Side-chain changes in a minibinder against a MarR family regulator

The target was a bacterial transcriptional regulator of the MarR family.

Target sequence: MDNLKKHSCYCINFRRAANSITKYYDNYLKKAGLTINQFSLLKNILKIEPASVSEIAVKVGLERTTVVRNLKSLFKERLIEDISEKFERNKKVRLTEKGKKTLNSAIPLWEEAQKDIENKIGKENFTNLLKTFDSLNKLDIDN

Starting binder sequence: MTMREFFLALFLDKQEIIDENSPESRAEGRELIKVFEGIHNDGEYEPEDREYAKWFIEDLEEFLQ

Modelled complex:
């Protein structure tokens, strides 16, 4: 605590930390051509495919606008495809064969990032961090 | 690009248009309607593609009203 700025904003500190760890994981996944968000989406789509935009958003816990933006990117890279029935108004997606291969190549890179982060933070600090996240995820914004 | 791929791309564009709901995105929605009117009204397209286009137009028109 003595090394932290007194009175620093908790929200800004969490945002900076989130941005830093995102960049860190993106660097590991770069070899597979994915960001961490794309990796997360591919992994979760595979679990629930065929999946609608709404189902994907619920599964990953991200805002709908973020999910749509990332799905457009995955589609451009030919990693997902439409698998809805003819005349189906709402689209449902699954991973293409390229998407499955890309996800599989990314998994060991992600595992390296996981291990490296655990080593840098330390197991005790990571356990405490998870408790902190649990508390923060329970914050209630209804008046 | 196949019609299936084309429709997925435009379906995702529609989701963004609706989510943004700005004067600019609403104008984009009106342009997207014109694209699908072209498909719906053109007998060279398959019946199922023309039917999807009709639904897409109706969905956007409901949003834009």
């Amino acid at each position: 605590m003595d090394n932290l700025k007194k009175h620093s904003c908790y929200c800004i500190n969490f945002r900076r930390a989130a941005n830093s760890i995102t960049k860190y994981y993106d660097n590991y996944l770069k070899k597979a051509g994915l960001t961490i968000n794309q990796f997360s989406l591919l992994k979760n789509i595979l679990k629930i495919e065929p999946a609608s935009v709404s189902e994907i958003a619920v599964k990953v816990g991200l805002e709908r606008t973020t999910v749509v933006r990332n799905l457009k990117s995955l589609f451009k890279e030919r990693l997902i495809e439409d698998i809805s029935e003819k005349f189906e108004r709402n689209k449902k997606v699954r991973l293409t064969e390229k998407g499955k291969k890309t996800l599989n190549s990314a998994i060991p890179l992600w595992e390296e990032a996981q291990k490296d982060i655990e080593n840098k933070i330390g197991k005790e600090n990571f356990t405490n961090l998870l408790k902190t996240f649990d508390s923060l995820n329970k914050l209630d914004i209804d008046n | 690009m196949t019609m299936r791929e084309f429709f997925l791309a435009l379906f995702l564009d529609k989701q963004e248009i609706i989510d943004e709901n700005s004067p600019e995105s609403r104008a984009e929605g009106r342009e997207l309607i014109k694209v699908f009117e072209g498909i719906h009204n053109d007998g060279e397209y398959e019946p199922e593609d023309r039917e999807y286009a009709k639904w897409f137009i109706e969905d956007l028109e409901e949003f834009l009203q």

All structures and mutation effects here were computed, and none was measured by experiment.

The first candidate carried A9L in the binder's helix 1, where alanine rested against target F75. The variant's predicted grip on the target loosened. Leucine could not be placed at the interface with confidence, possibly because there was little room beside the target's ring. The starting sequence remained the working design.

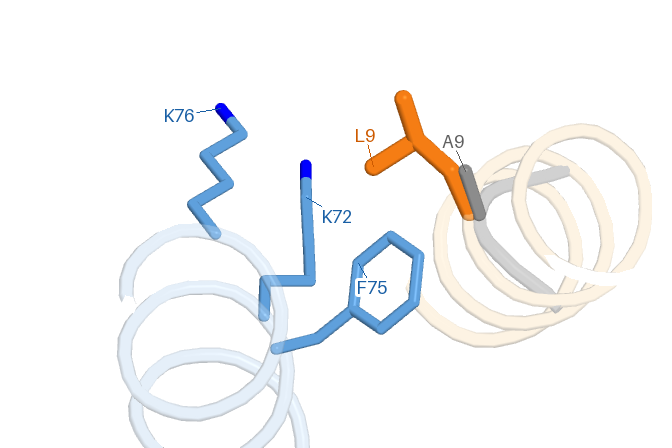
A9L beside target K72, F75 and K76, with the old side chain in gray, the new one in orange and target residues in blue. Dashes in these pictures mark polar contacts in a single prediction; the text counts only contacts that most of the models share.

L12P replaced a helix 1 leucine that lay against target L71 and K72. Modelled engagement with the target likely faded. No reliable bound arrangement emerged, but proline lacks a backbone amide hydrogen and probably disturbed the helix while also removing a hydrophobic contact.

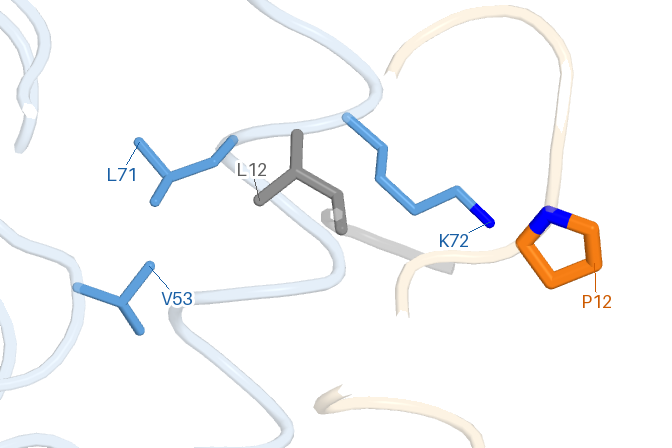
L12P laid onto the earlier design's pose, with target V53, L71 and K72.

In helix 3, F56Y changed a phenylalanine that had no consistent contact with the target. Predicted affinity improved, and this became the working design. The tyrosine hydrogen-bonded to the backbone of target R89, suggesting that its hydroxyl helped anchor that loop. Binder Y52 gained packing and a backbone hydrogen bond with target E88, and binder E58 formed a salt bridge with target R89, while binder Q15 lost its hydrogen bond to target R64.

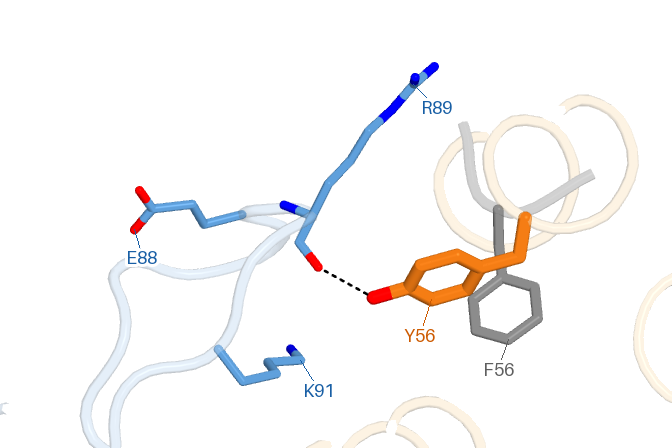
F56Y with target E88, R89 and K91.

F7M swapped a helix 1 phenylalanine that only grazed target K91. In predicted binding, the variant underperformed the working design. Its placement on the target was uncertain, and so slight an original contact did not explain the loss.

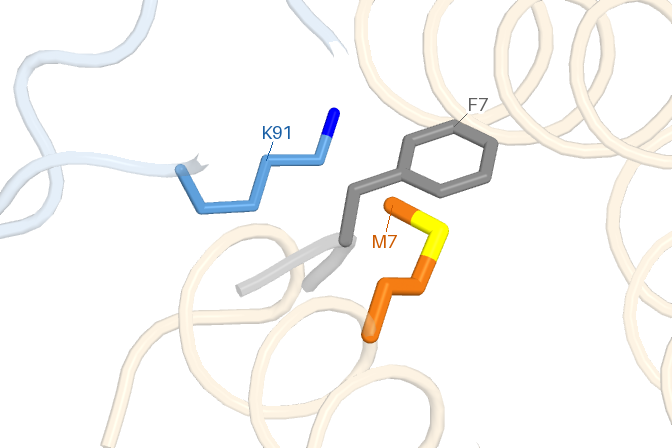
F7M next to target K91.

A9N put an amide in place of the binder alanine that touched target F75. The binder was now expected to bind less readily. There was no dependable model of the new contacts. Since nonpolar leucine and polar asparagine both fared worse than alanine, size was a plausible common cause.

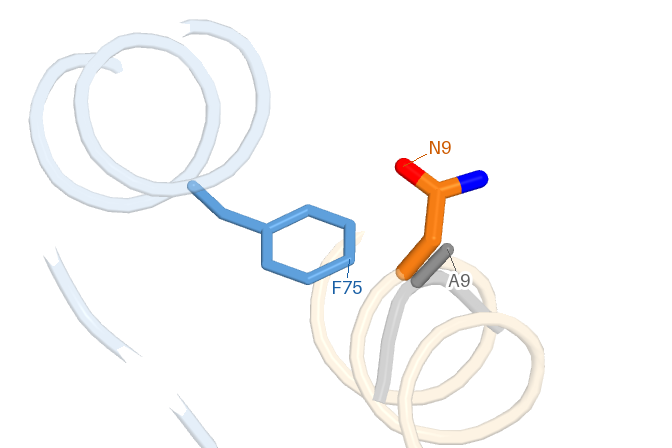
A9N next to target F75.

W55I replaced the helix 3 tryptophan lying against target F87 and R89. For this variant, computed affinity declined. Isoleucine still reached R89 but no longer F87. Binder Y56 lost its hydrogen bond to the target R89 backbone, and binder Y52 traded its contacts with target E88 for a hydrogen bond to the target F87 backbone. The broad indole probably supported this loop in a way the smaller, branched side chain could not.

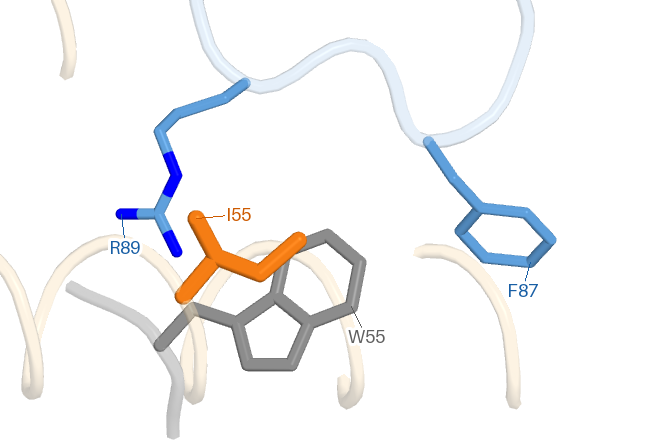
W55I with target F87 and R89.

R4V changed a helix 1 arginine that packed and formed a salt bridge with target D82 and hydrogen-bonded to the backbone of target S84. The modelled grip weakened. The variant could not be positioned reliably, but valine has neither the charge nor the side-chain donors for those polar contacts, which likely accounted for the drop.

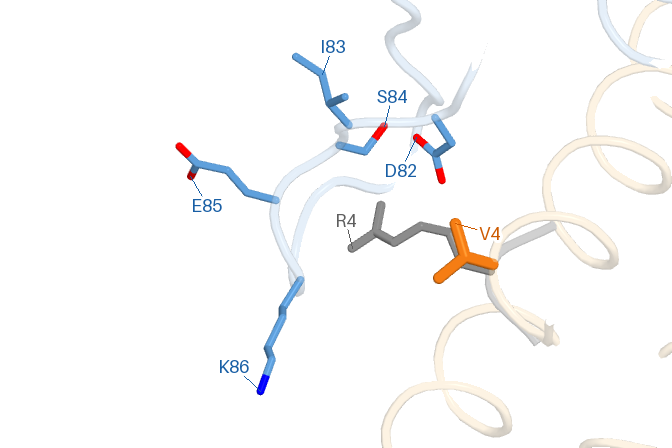
R4V with target D82, I83, S84, E85 and K86.

F11Y added a hydroxyl to a helix 1 ring that sat against target N90 and K91. Predicted engagement likely intensified, and the mutation joined F56Y in the working design. Tyrosine kept the packing and added a hydrogen bond to target N90, so it appeared to suit this polar loop better. Binder Y52 also shifted from target E88 to a hydrogen bond with the target F87 backbone. The same shift had accompanied W55I, so it said little about the outcome.

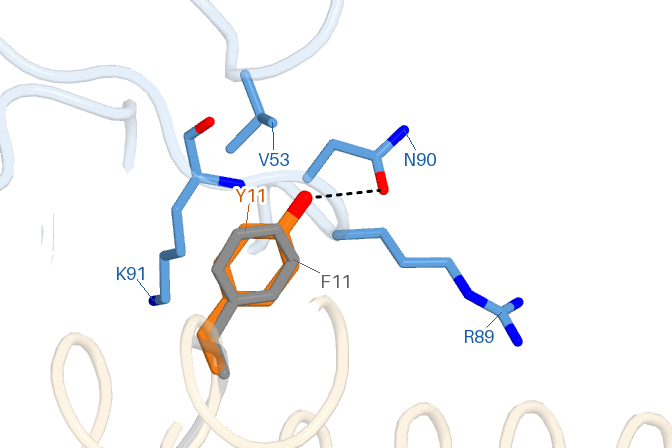
F11Y with target V53, R89, N90 and K91.

E20Y replaced a helix 1 glutamate that brushed target T65. Computed affinity diminished relative to the working design. Tyrosine made only the same marginal contact, so the contacts offered no explanation.

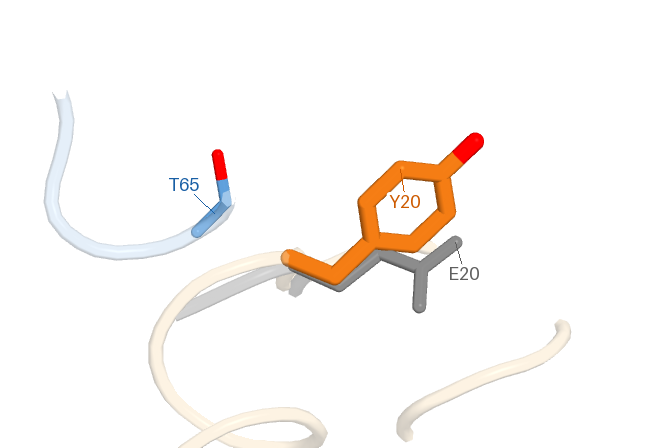
E20Y near target T65.

D19A removed a helix 1 carboxylate that formed a salt bridge with target R64, on a residue that also touched target T65. The variant's predicted binding outperformed the working design by a wide margin, and the mutation was carried forward. Alanine nestled against both R64 and T65, while binder E20 gained a salt bridge with target R69. Alanine favors helices and is cheaper to strip of water than aspartate, which may have outweighed the lost charge pair.

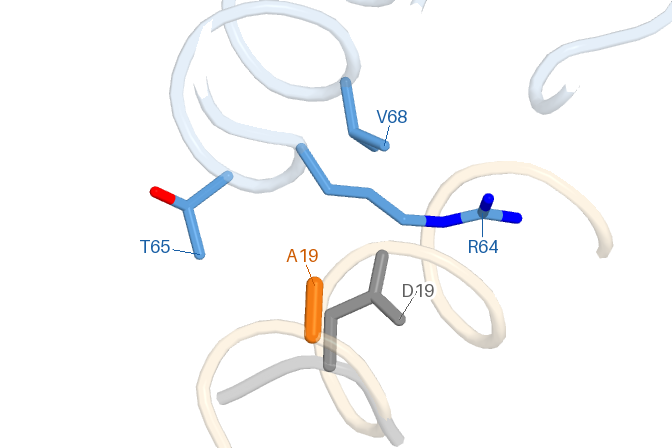
D19A with target R64, T65 and V68.

E51Q neutralized a helix 3 glutamate that leaned on target F87. The binder was now predicted to bind more readily, and the working design took on this mutation too. Glutamine made the same contact, leaving the gain without a clear structural cause, though a neutral amide may be easier to accommodate against an aromatic ring.

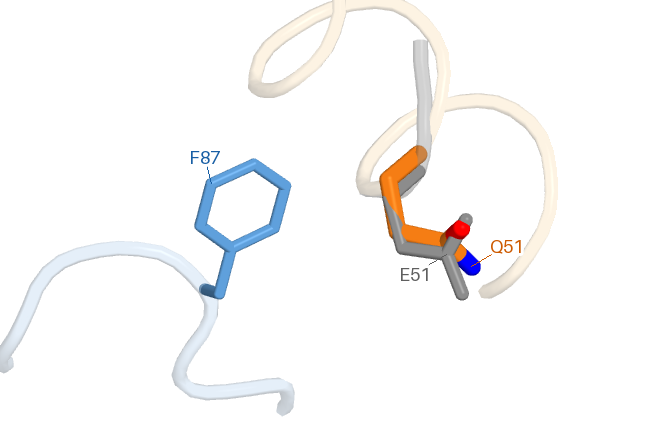
E51Q next to target F87.

D59N took the charge off a helix 3 aspartate that was paired with target R89 in a salt bridge. Predicted affinity declined sharply. Asparagine made no lasting contact with the target. Binder W55 lost its backbone hydrogen bond to target R89, and binder Y56 lost both its hydrogen bond and its packing there. New hydrogen bonds from binder Y11 and E48 to the backbones of target K91 and F87, respectively, did not compensate. The aspartate probably held the arginine where its neighbors could engage it.

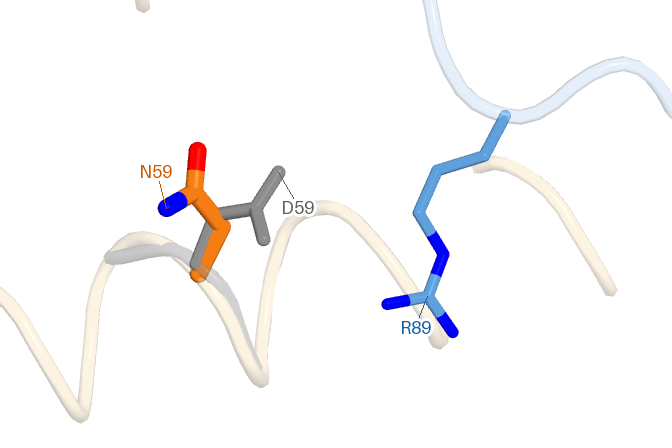
D59N next to target R89.

E5S shortened a helix 1 glutamate that lay against target F75. The computed grip neither tightened nor loosened appreciably, so the working design stayed as it was. Serine still touched F75, and binder E16 gained packing against target K72. The site apparently needed neither glutamate's length nor its charge.

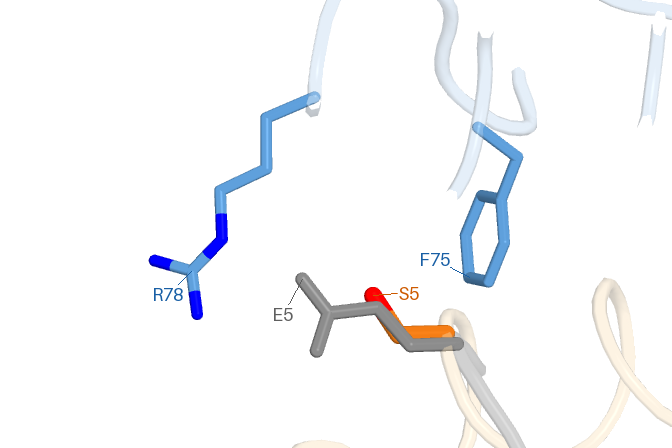
E5S with target F75 and R78.

E58H replaced a helix 3 glutamate that formed a salt bridge with target R89. Modelled engagement likely remained steady, and the mutation was not kept. Histidine only skimmed R89, so this salt bridge seemed dispensable, perhaps because binder D59 was still there to pair with the arginine.

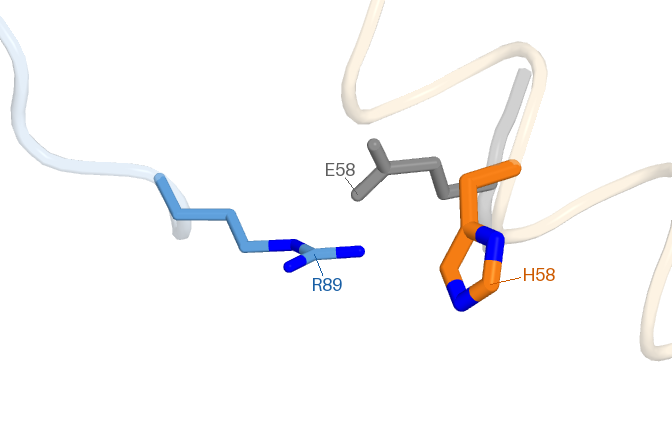
E58H next to target R89.

F7M was tried again, now on the working design carrying F56Y, F11Y, D19A and E51Q, where binder F7 still just brushed target K91. Predicted affinity was roughly retained, and the phenylalanine stayed. Methionine touched K91 just as lightly, while binder Y11 gained a hydrogen bond to that target residue's backbone. The mutations adopted in between may have let the interface absorb a change that had earlier been costly.

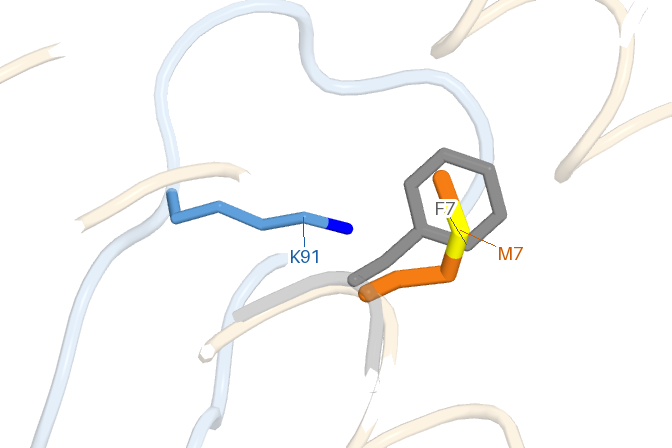
F7M in the later background, next to target K91.

E20Q neutralized the helix 1 glutamate that now formed a salt bridge with target R69. The candidate's predicted binding paralleled that of the working design, which was left unchanged. Glutamine made only a glancing contact with target T65, and binder E16 also lost its salt bridge to target R69. Those charge pairs therefore seemed to contribute little, and the one from binder E20 was unlikely to be the main reason for the gain from D19A.

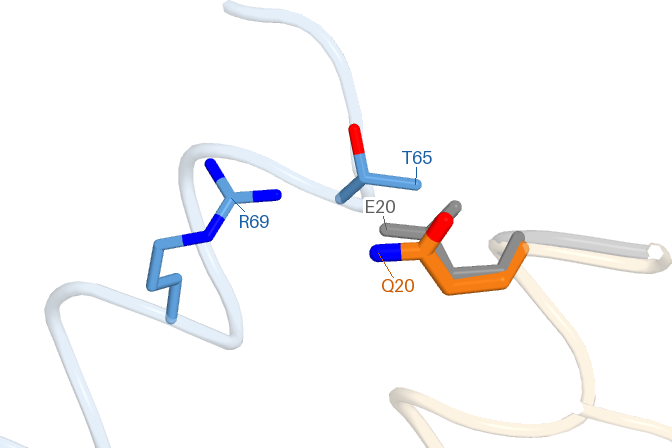
E20Q with target T65 and R69.

The best design overall combined F11Y, D19A, E51Q and F56Y. It ranked far above the start in predicted binding, and its interface was modelled with confidence.

Final binder sequence: MTMREFFLALYLDKQEIIAENSPESRAEGRELIKVFEGIHNDGEYEPEDRQYAKWYIEDLEEFLQ

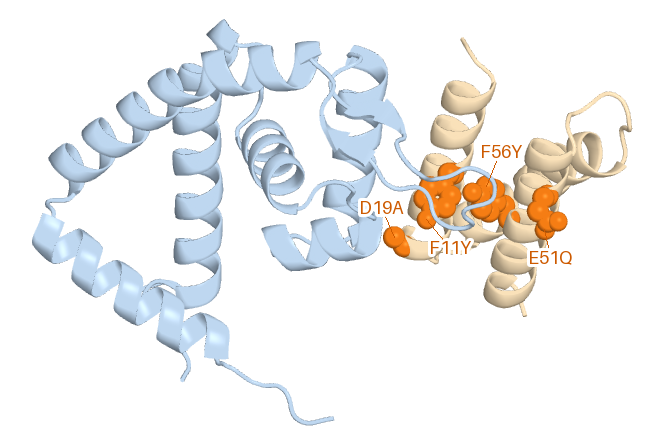
The final complex, with the target in pale blue, the binder in pale orange and the side chains that differ from the start as orange spheres.

Along binder helix 1, the predictions favored an arginine at position 4 to reach target D82 and S84, a small alanine at 9 against target F75, and a leucine at 12 against target L71 and K72. They preferred tyrosine at 11, which both packed and hydrogen-bonded at target N90, and alanine over aspartate at 19, beside target R64 and T65. Binder L8, which packed into the patch around target F75 and V93, and binder D13 and E16, which paired with target K72, were never varied.

Along helix 3, the predictions favored close engagement of the target loop around F87 and R89. That meant a neutral glutamine at binder position 51, a broad tryptophan at 55, a tyrosine at 56 to hydrogen-bond to the loop backbone, and above all a charged aspartate at 59.

The changes they disfavored were larger residues at binder position 9, proline at 12, valine at 4, isoleucine at 55, tyrosine at 20 and loss of the charge at 59. Serine at 5, glutamine at 20 and histidine at 58 were tolerated, while methionine at 7 depended on the background. Salt bridges had to be judged individually, since mutations that removed one could lower predicted affinity sharply, leave it steady or raise it greatly.